A tryptophan in a surface loop, with an arginine and a threonine just before it, marks this site on the 2-oxoglutarate dehydrogenase E1 from Bacillales. The binder was a helical minibinder of 94 residues.

Target sequence: MKVLTMKQPWASLFALREAEYETRTWKTAYRGALAIHTSQKIDVKACRRKNVSELLGRHGYSEENLPAGQIIAVCTLVDCFKVIDHSESGAVLENGVIISGQELYLGDYRIGCYAWQVSGMEILKEPIPAKGRLGLWEYPL

Starting binder: SDEERIELLADILNAGIKSGDPELKAVFKKYGKLSVYEAGNAEIAARFLLEILKEDPSVFVLLMRLLEQNEDLDEDEYEDKLDRLEEMEEEIRQ

A model of the two together, with the target as the first chain:
Amino acid sequence: MKVLTMKQPWASLFALREAEYETRTWKTAYRGALAIHTSQKIDVKACRRKNVSELLGRHGYSEENLPAGQIIAVCTLVDCFKVIDHSESGAVLENGVIISGQELYLGDYRIGCYAWQVSGMEILKEPIPAKGRLGLWEYPL
Amino acid sequence: SDEERIELLADILNAGIKSGDPELKAVFKKYGKLSVYEAGNAEIAARFLLEILKEDPSVFVLLMRLLEQNEDLDEDEYEDKLDRLEEMEEEIRQ
């Protein structure tokens, strides 16, 4: 199965569907099953921002109890959209969707970035410890 | 320091040149530096890239992509270089 490694708190917030897209500086032609892996590194500054801390708290998370170094969820990668413009309403994707509000501050929506759309997110009952790798990597499932 | 910035940029450029990244070549062409890119000296090209970044910080998105796609880096090396690149961007945008 293809695996994507994400830094915390973004991995958990994505798995919890507080963010609908994962942002990257690169696109992929891959479509299909995707596992979400948490890196060992936690972005402590991000965790302490009021709006992020509040979202984490709603799910019983803080910088102290976020999973790290684990496959935490599986989903289906269904599409990949380029950020083509910014407007007063938010970031504009190439498919015409406008990213605003909570979604906008949970990702990197600079022009030239890509929003990866997933469906069917399922949080694993038993997270799988694994060492992270860059890009889309393989884990035998 | 500028030497540390150029060292980081040269590392990223080496990876991008090795991979034959067409967007990287297009950036140097856009700013009239195609001959510098084609000469293949990453340190010299990095000095010009630093000046390009001062004029056009949007190029940082490309550099972050090249860094993440560098198959020679492990996760710790990547995170260190990304932190340094993000710090450089913050300083340039001030």
């Amino acid at each position: 199965m293809k695996v994507l490694t994400m830094k915390q708190p973004w991995a958990s917030l994505f798995a919890l569907r507080e963010a609908e897209y994962e942002t990257r500086t690169w696109k992929t032609a891959y479509r299909g099953a995707l596992a979400i892996h948490t890196s060992q590194k936690i972005d402590v500054k991000a965790c302490r921002r009021k709006n992020v801390s509040e979202l984490l708290g709603r799910h019983g998370y803080s910088e102290e109890n976020l999973p790290a170094g684990q496959i935490i969820a599986v989903c289906t990668l269904v599409d990949c959209f380029k950020v083509i413009d910014h407007s007063e309403s938010g970031a504009v994707l190439e498919n015409g969707v406008i990213i605003s509000g909570q979604e906008l501050y949970l990702g990197d929506y600079r022009i030239g970035c890509y929003a990866w759309q997933v469906s069917g997110m399922e949080i694993l009952k038993e997270p799988i410890p694994a060492k992270g790798r860059l890009g889309l990597w393989e884990y035998p499932l | 320091s500028d030497e540390e910035r150029i060292e980081l940029l040269a590392d990223i450029l080496n990876a991008g040149i090795k991979s034959g990244d067409p967007e990287l070549k297009a950036v140097f062409k856009k700013y009239g530096k195609l001959s510098v890119y084609e000469a293949g000296n990453a340190e010299i090209a990095a000095r010009f890239l630093l000046e390009i970044l001062k004029e056009d910080p949007s190029v940082f998105v490309l550099l972050m992509r090249l860094l993440e796609q560098n198959e020679d880096l492990d996760e710790d090396e990547y995170e260190d270089k990304l932190d340094r690149l993000e710090e450089m961007e913050e300083e340039i945008r001030q």

All structures were predicted, and each mutation's effect came from comparing modelled interfaces, with nothing measured. Mutations refer to the binder, and each trial was made on the incumbent, the best design up to that point.

## Trial 1: E68L

The binder's Glu68 formed a salt bridge with the target's Arg24, and both hydrogen-bonded to and lay against its Trp26. E68L was computed to be strongly unfavorable. No reliable binding pose emerged, perhaps because leucine can make neither polar interaction.

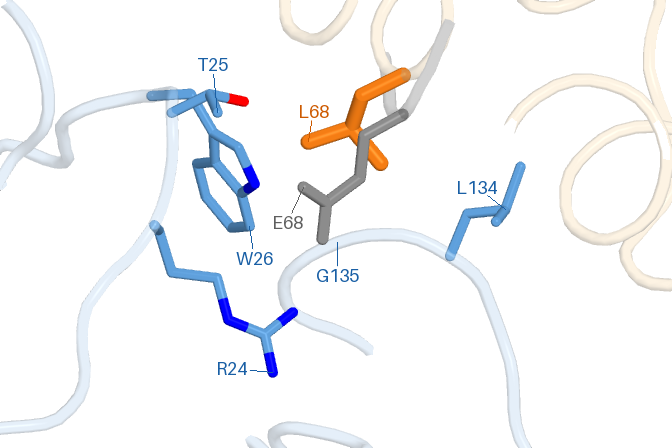
E68L near target Arg24 and Trp26, with the old side chain gray, the new one orange and target residues blue. In every panel, a dashed line is a polar contact in that particular model; the description keeps to bonds found in a majority of the models.

## Trial 2: E75I+L82E

Glu75 had rested against target Ser39, while Leu82 had no consistent target contact. The pair ranked far higher and became the incumbent. Ile75 met target Gly132, and Glu82 formed a salt bridge with target Lys7. Elsewhere, binder Val61 gained target Cys113, and binder Met64 lost target Arg110. Nonpolar packing and charge pairing may both have helped, but neither mutation was tested alone.

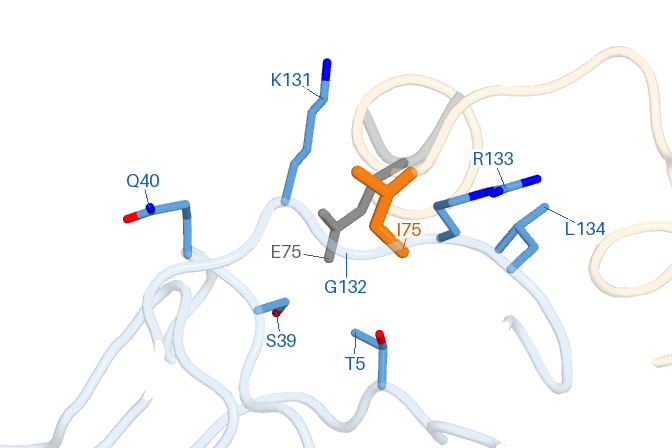
E75I with target Ser39, Gly132 and Leu134.

## Trial 3: R65A+E68Y

Arg65 lay against target Thr25 and Trp26, with a backbone hydrogen bond to Thr25, and Glu68 engaged Arg24 and Trp26. This design ranked much lower. Ala65 kept its Thr25 contacts but lost Trp26. Tyr68 touched target Trp26, Leu134 and Gly135, hydrogen-bonding to the glycine's backbone. These additions apparently could not make up for the lost interactions, including the Arg24 salt bridge.

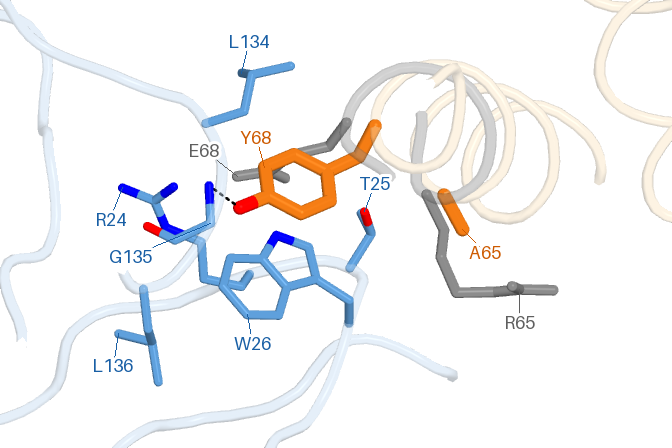
R65A+E68Y with target Arg24, Thr25, Trp26 and Gly135.

## Trial 4: V61P+N70D

Val61 sat against target Thr25, Arg110 and Cys113, while Asn70, in a loop, only grazed target Leu134. Together the mutations were computed to be highly unfavorable. Pro61 retained only Arg110, and Asp70 stayed at the fringe. Lost packing at position 61 was the likelier cause, though the added charge could have contributed.

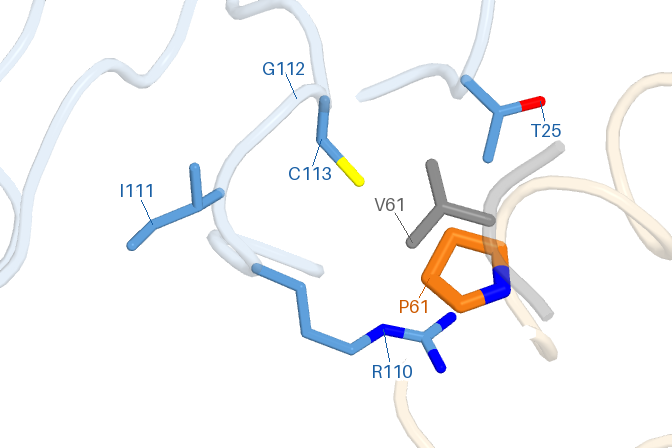
V61P with target Thr25, Arg110 and Cys113.

## Trial 5: V61S+E68Q

These mutations replaced Val61, beside target Thr25, Arg110 and Cys113, and Glu68, the partner of Arg24 and Trp26. The result ranked far lower, and the binder could not be placed with confidence. Removing nonpolar surface and a charge together may have weakened neighboring anchors.

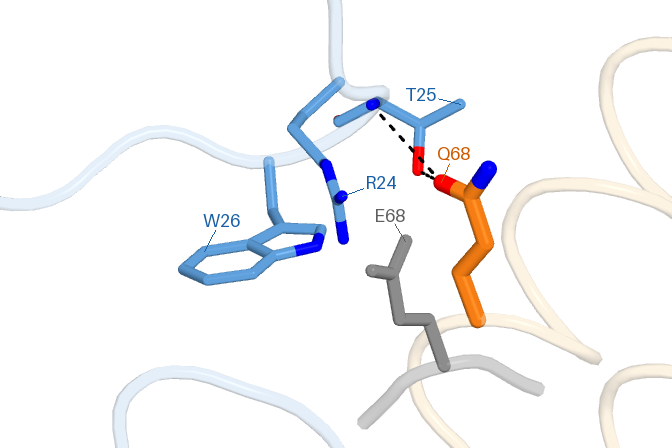
E68Q with target Arg24, Thr25 and Trp26.

## Trial 6: V61E

Here only Val61 changed, at its contact with target Thr25, Arg110 and Cys113. The effect was computed to be strongly unfavorable, leaving no dependable pose. Although Arg110 was close, this spot probably suited a compact nonpolar group better than a carboxylate, which is costly to shield from water.

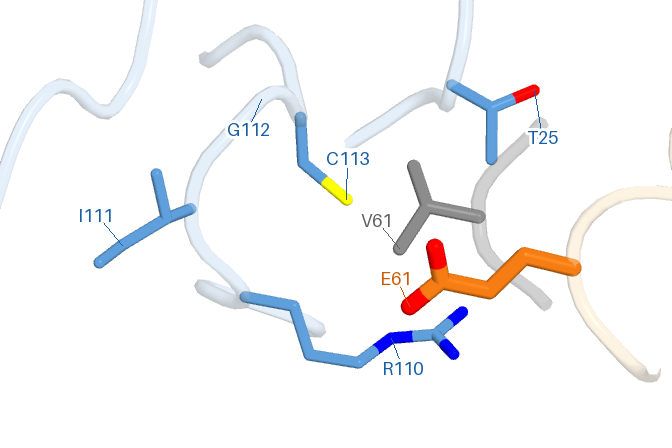
V61E with target Thr25, Arg110 and Cys113.

## Trial 7: E68Q

Glutamine, similar in shape but uncharged, replaced the Glu68 that held target Arg24 and Trp26. It ranked lower. Gln68 still lay against Trp26, but both the salt bridge and the hydrogen bond were gone, suggesting that the carboxylate itself mattered.

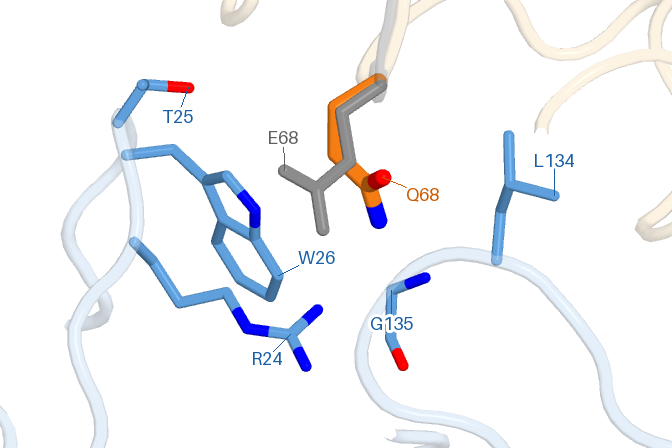
E68Q beside target Arg24 and Trp26.

## Trial 8: F60Y

Phe60 only brushed target Arg110. Adding a hydroxyl left the ranking essentially unchanged, and the incumbent stayed. Tyr60 made fuller contact with Arg110, but that apparently added little.

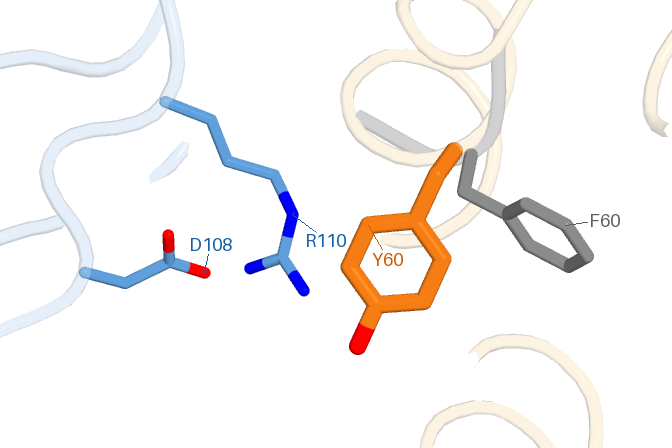
F60Y with target Asp108 and Arg110.

## Trial 9: E79H

Glu79 lay against target Lys7 and Lys41 and hydrogen-bonded to target Ser39. Histidine was computed to be about neutral and was not adopted. His79 reproduced all these contacts, so a negative charge seemed dispensable here despite the nearby lysines.

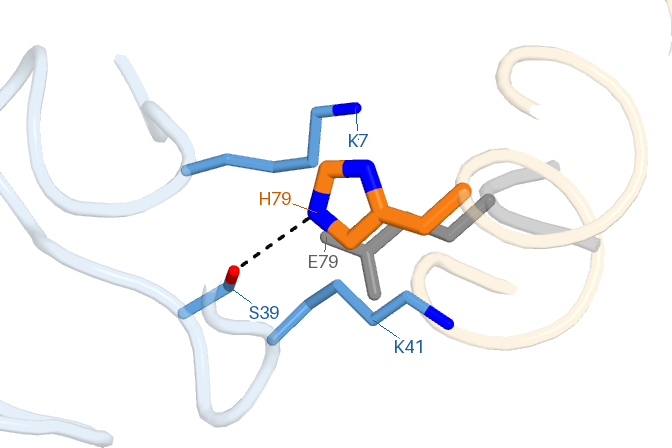
E79H with target Lys7, Ser39 and Lys41.

## Trial 10: Q69L+E79V

Gln69 had marginal contact with target Trp26, and Glu79 touched Lys7, Lys41 and Ser39. With both made nonpolar, the design ranked far lower. Leu69 settled against Trp26, while Val79 kept the lysines but could not hydrogen-bond to Ser39. That loss was a plausible cause, though Q69L could not be excluded.

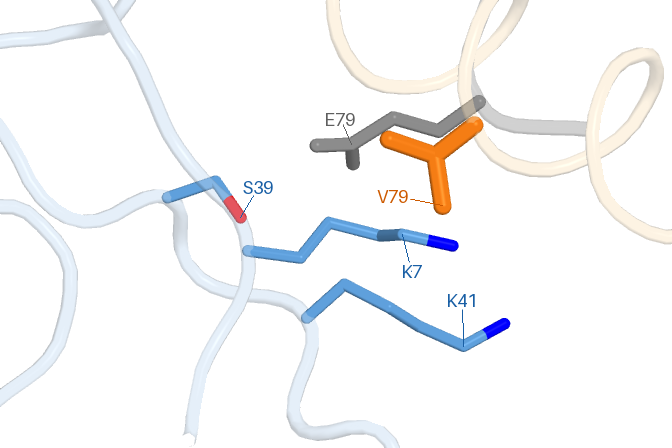
E79V with target Lys7, Ser39 and Lys41.

## Trial 11: L73Q+E79N

The loop residue Leu73 skimmed target Leu134, and Glu79 again started with Lys7, Lys41 and Ser39. This combination was computed to be unfavorable. Gln73 moved against Leu134, but Asn79 retained only Lys41. Asparagine may have been too short to reach Ser39, although its effect was not isolated.

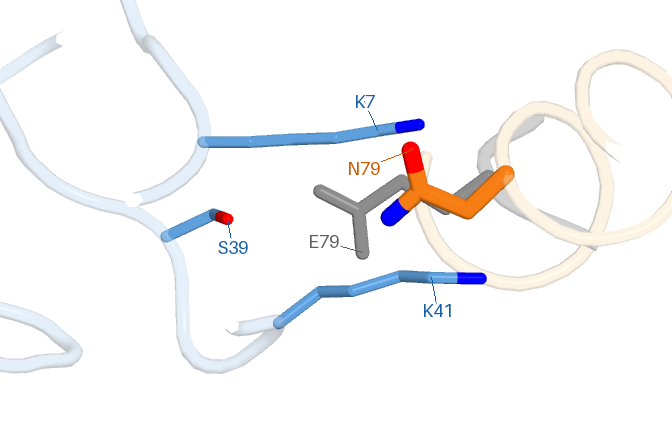
E79N with target Lys7, Ser39 and Lys41.

## Trial 12: E68L

Leucine again replaced Glu68 at target Arg24 and Trp26, now on the incumbent from trial 2. It ranked lower. This time a pose held, with Leu68 against Trp26 and Leu134, and Val61 also reaching target Gly112. As with glutamine, packing seemed a poor substitute for the polar interactions.

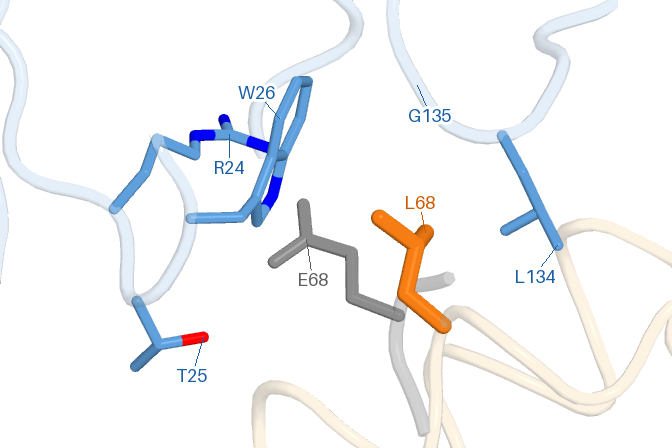
E68L with target Arg24, Trp26 and Leu134.

## Trial 13: V61Y+E68I

Tyrosine took Val61's place by target Thr25, Arg110 and Cys113, and isoleucine took Glu68's by Arg24 and Trp26. The ranking fell sharply, and the modelled pose became unreliable. The ring may have crowded position 61, while isoleucine could not form the salt bridge.

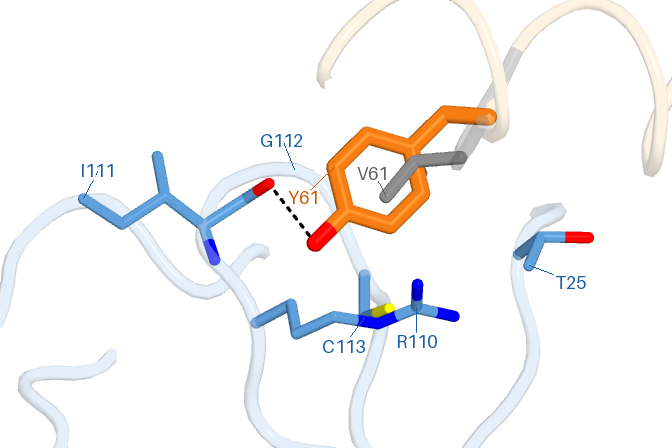
V61Y with target Thr25, Arg110 and Cys113.

## Trial 14: M64E

In the incumbent, Met64 rested on target Thr25. M64E was computed to be favorable and was carried forward. Glu64 kept Thr25 and added a salt bridge with target Arg110, which evidently outweighed any repulsion from the nearby target Asp108.

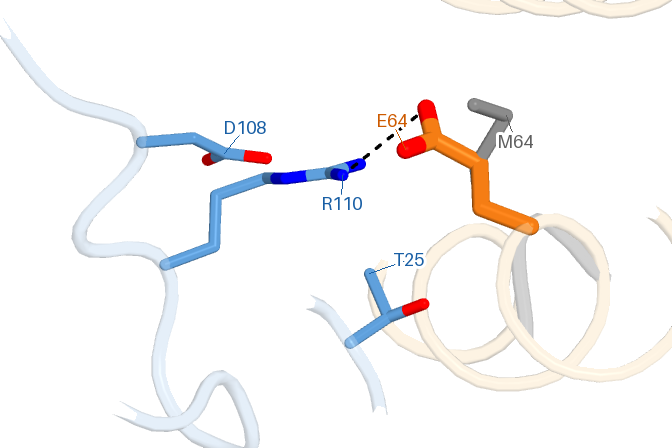
M64E with target Thr25, Asp108 and Arg110.

## Trial 15: K81Y

Lys81 made no lasting contact with the target. With tyrosine there, the design ranked lower. Tyr81 did not engage the target either, so the contacts left this result unexplained.

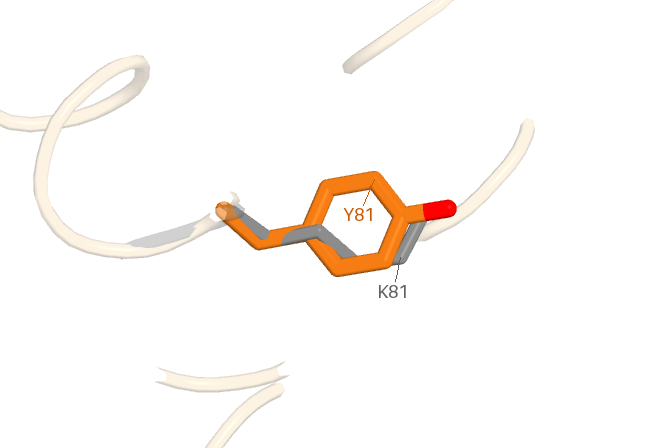
K81Y, with no target residue close enough to be drawn.

## Trial 16: L49A+L67A

Neither Leu49 nor Leu67 touched the target consistently. Shortening both was computed to be favorable, and this design became the incumbent. The alanines also stayed off the target, but binder Ile75 gained contact with target Leu134. A small shift in the binder's helices was one possible reason, with neither mutation separable from the other.

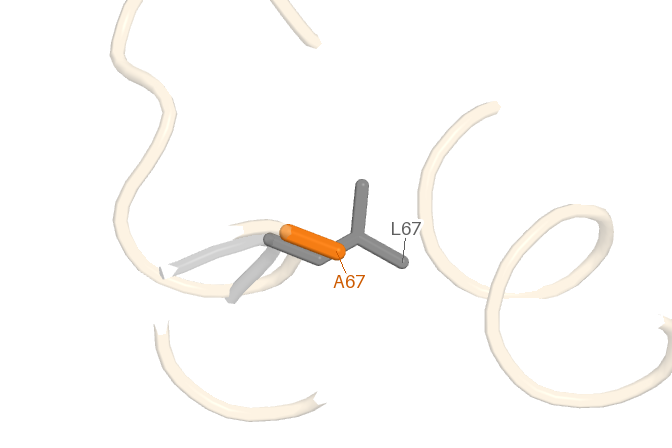
L67A, with no target residue near enough to be shown.

## What the target wanted

The best design came from trial 16. It carried L49A+M64E+L67A+E75I+L82E and ranked far higher than the start, with a confidently predicted interface.

Final binder: SDEERIELLADILNAGIKSGDPELKAVFKKYGKLSVYEAGNAEIAARFALEILKEDPSVFVLLERLAEQNEDLDIDEYEDKEDRLEEMEEEIRQ

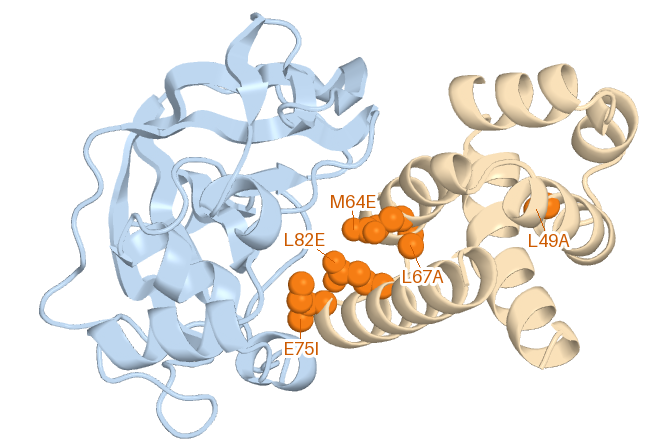
The final complex, with the target pale blue, the binder pale orange and side chains that differ from the start as orange spheres.

Along one binder helix, the predictions favored a compact nonpolar valine at 61, against target Thr25, Arg110, Gly112 and Cys113. They favored glutamate at 64 for Arg110, and at 68 for Arg24 and Trp26. Binder Arg65 lay across Thr25 and Trp26 but was never changed alone.

Along the next helix, the predictions favored isoleucine at 75 together with glutamate at 82, the former against target Thr5, Gly132 and Leu134 and the latter paired with Lys7. Position 79 appeared to need a side chain that could hydrogen-bond to target Ser39, such as glutamate or histidine. Other binder residues, never varied, completed the modelled interface: Tyr78 met Leu134, Asp83 paired with Lys7 and Lys41, Glu89 with Arg110, and Glu90 with Lys45. Binder Glu86 sat near the like charge of target Asp43.

Overall, the predictions favored acidic side chains facing the target's lysines and arginines, with nonpolar packing at 61 and 75. They argued against removing the carboxylate at 68, putting one at 61, or placing tyrosine at 81. Other replacements of Val61, and loss of the Ser39 hydrogen bond, also looked worth avoiding, though that evidence came only from paired mutations.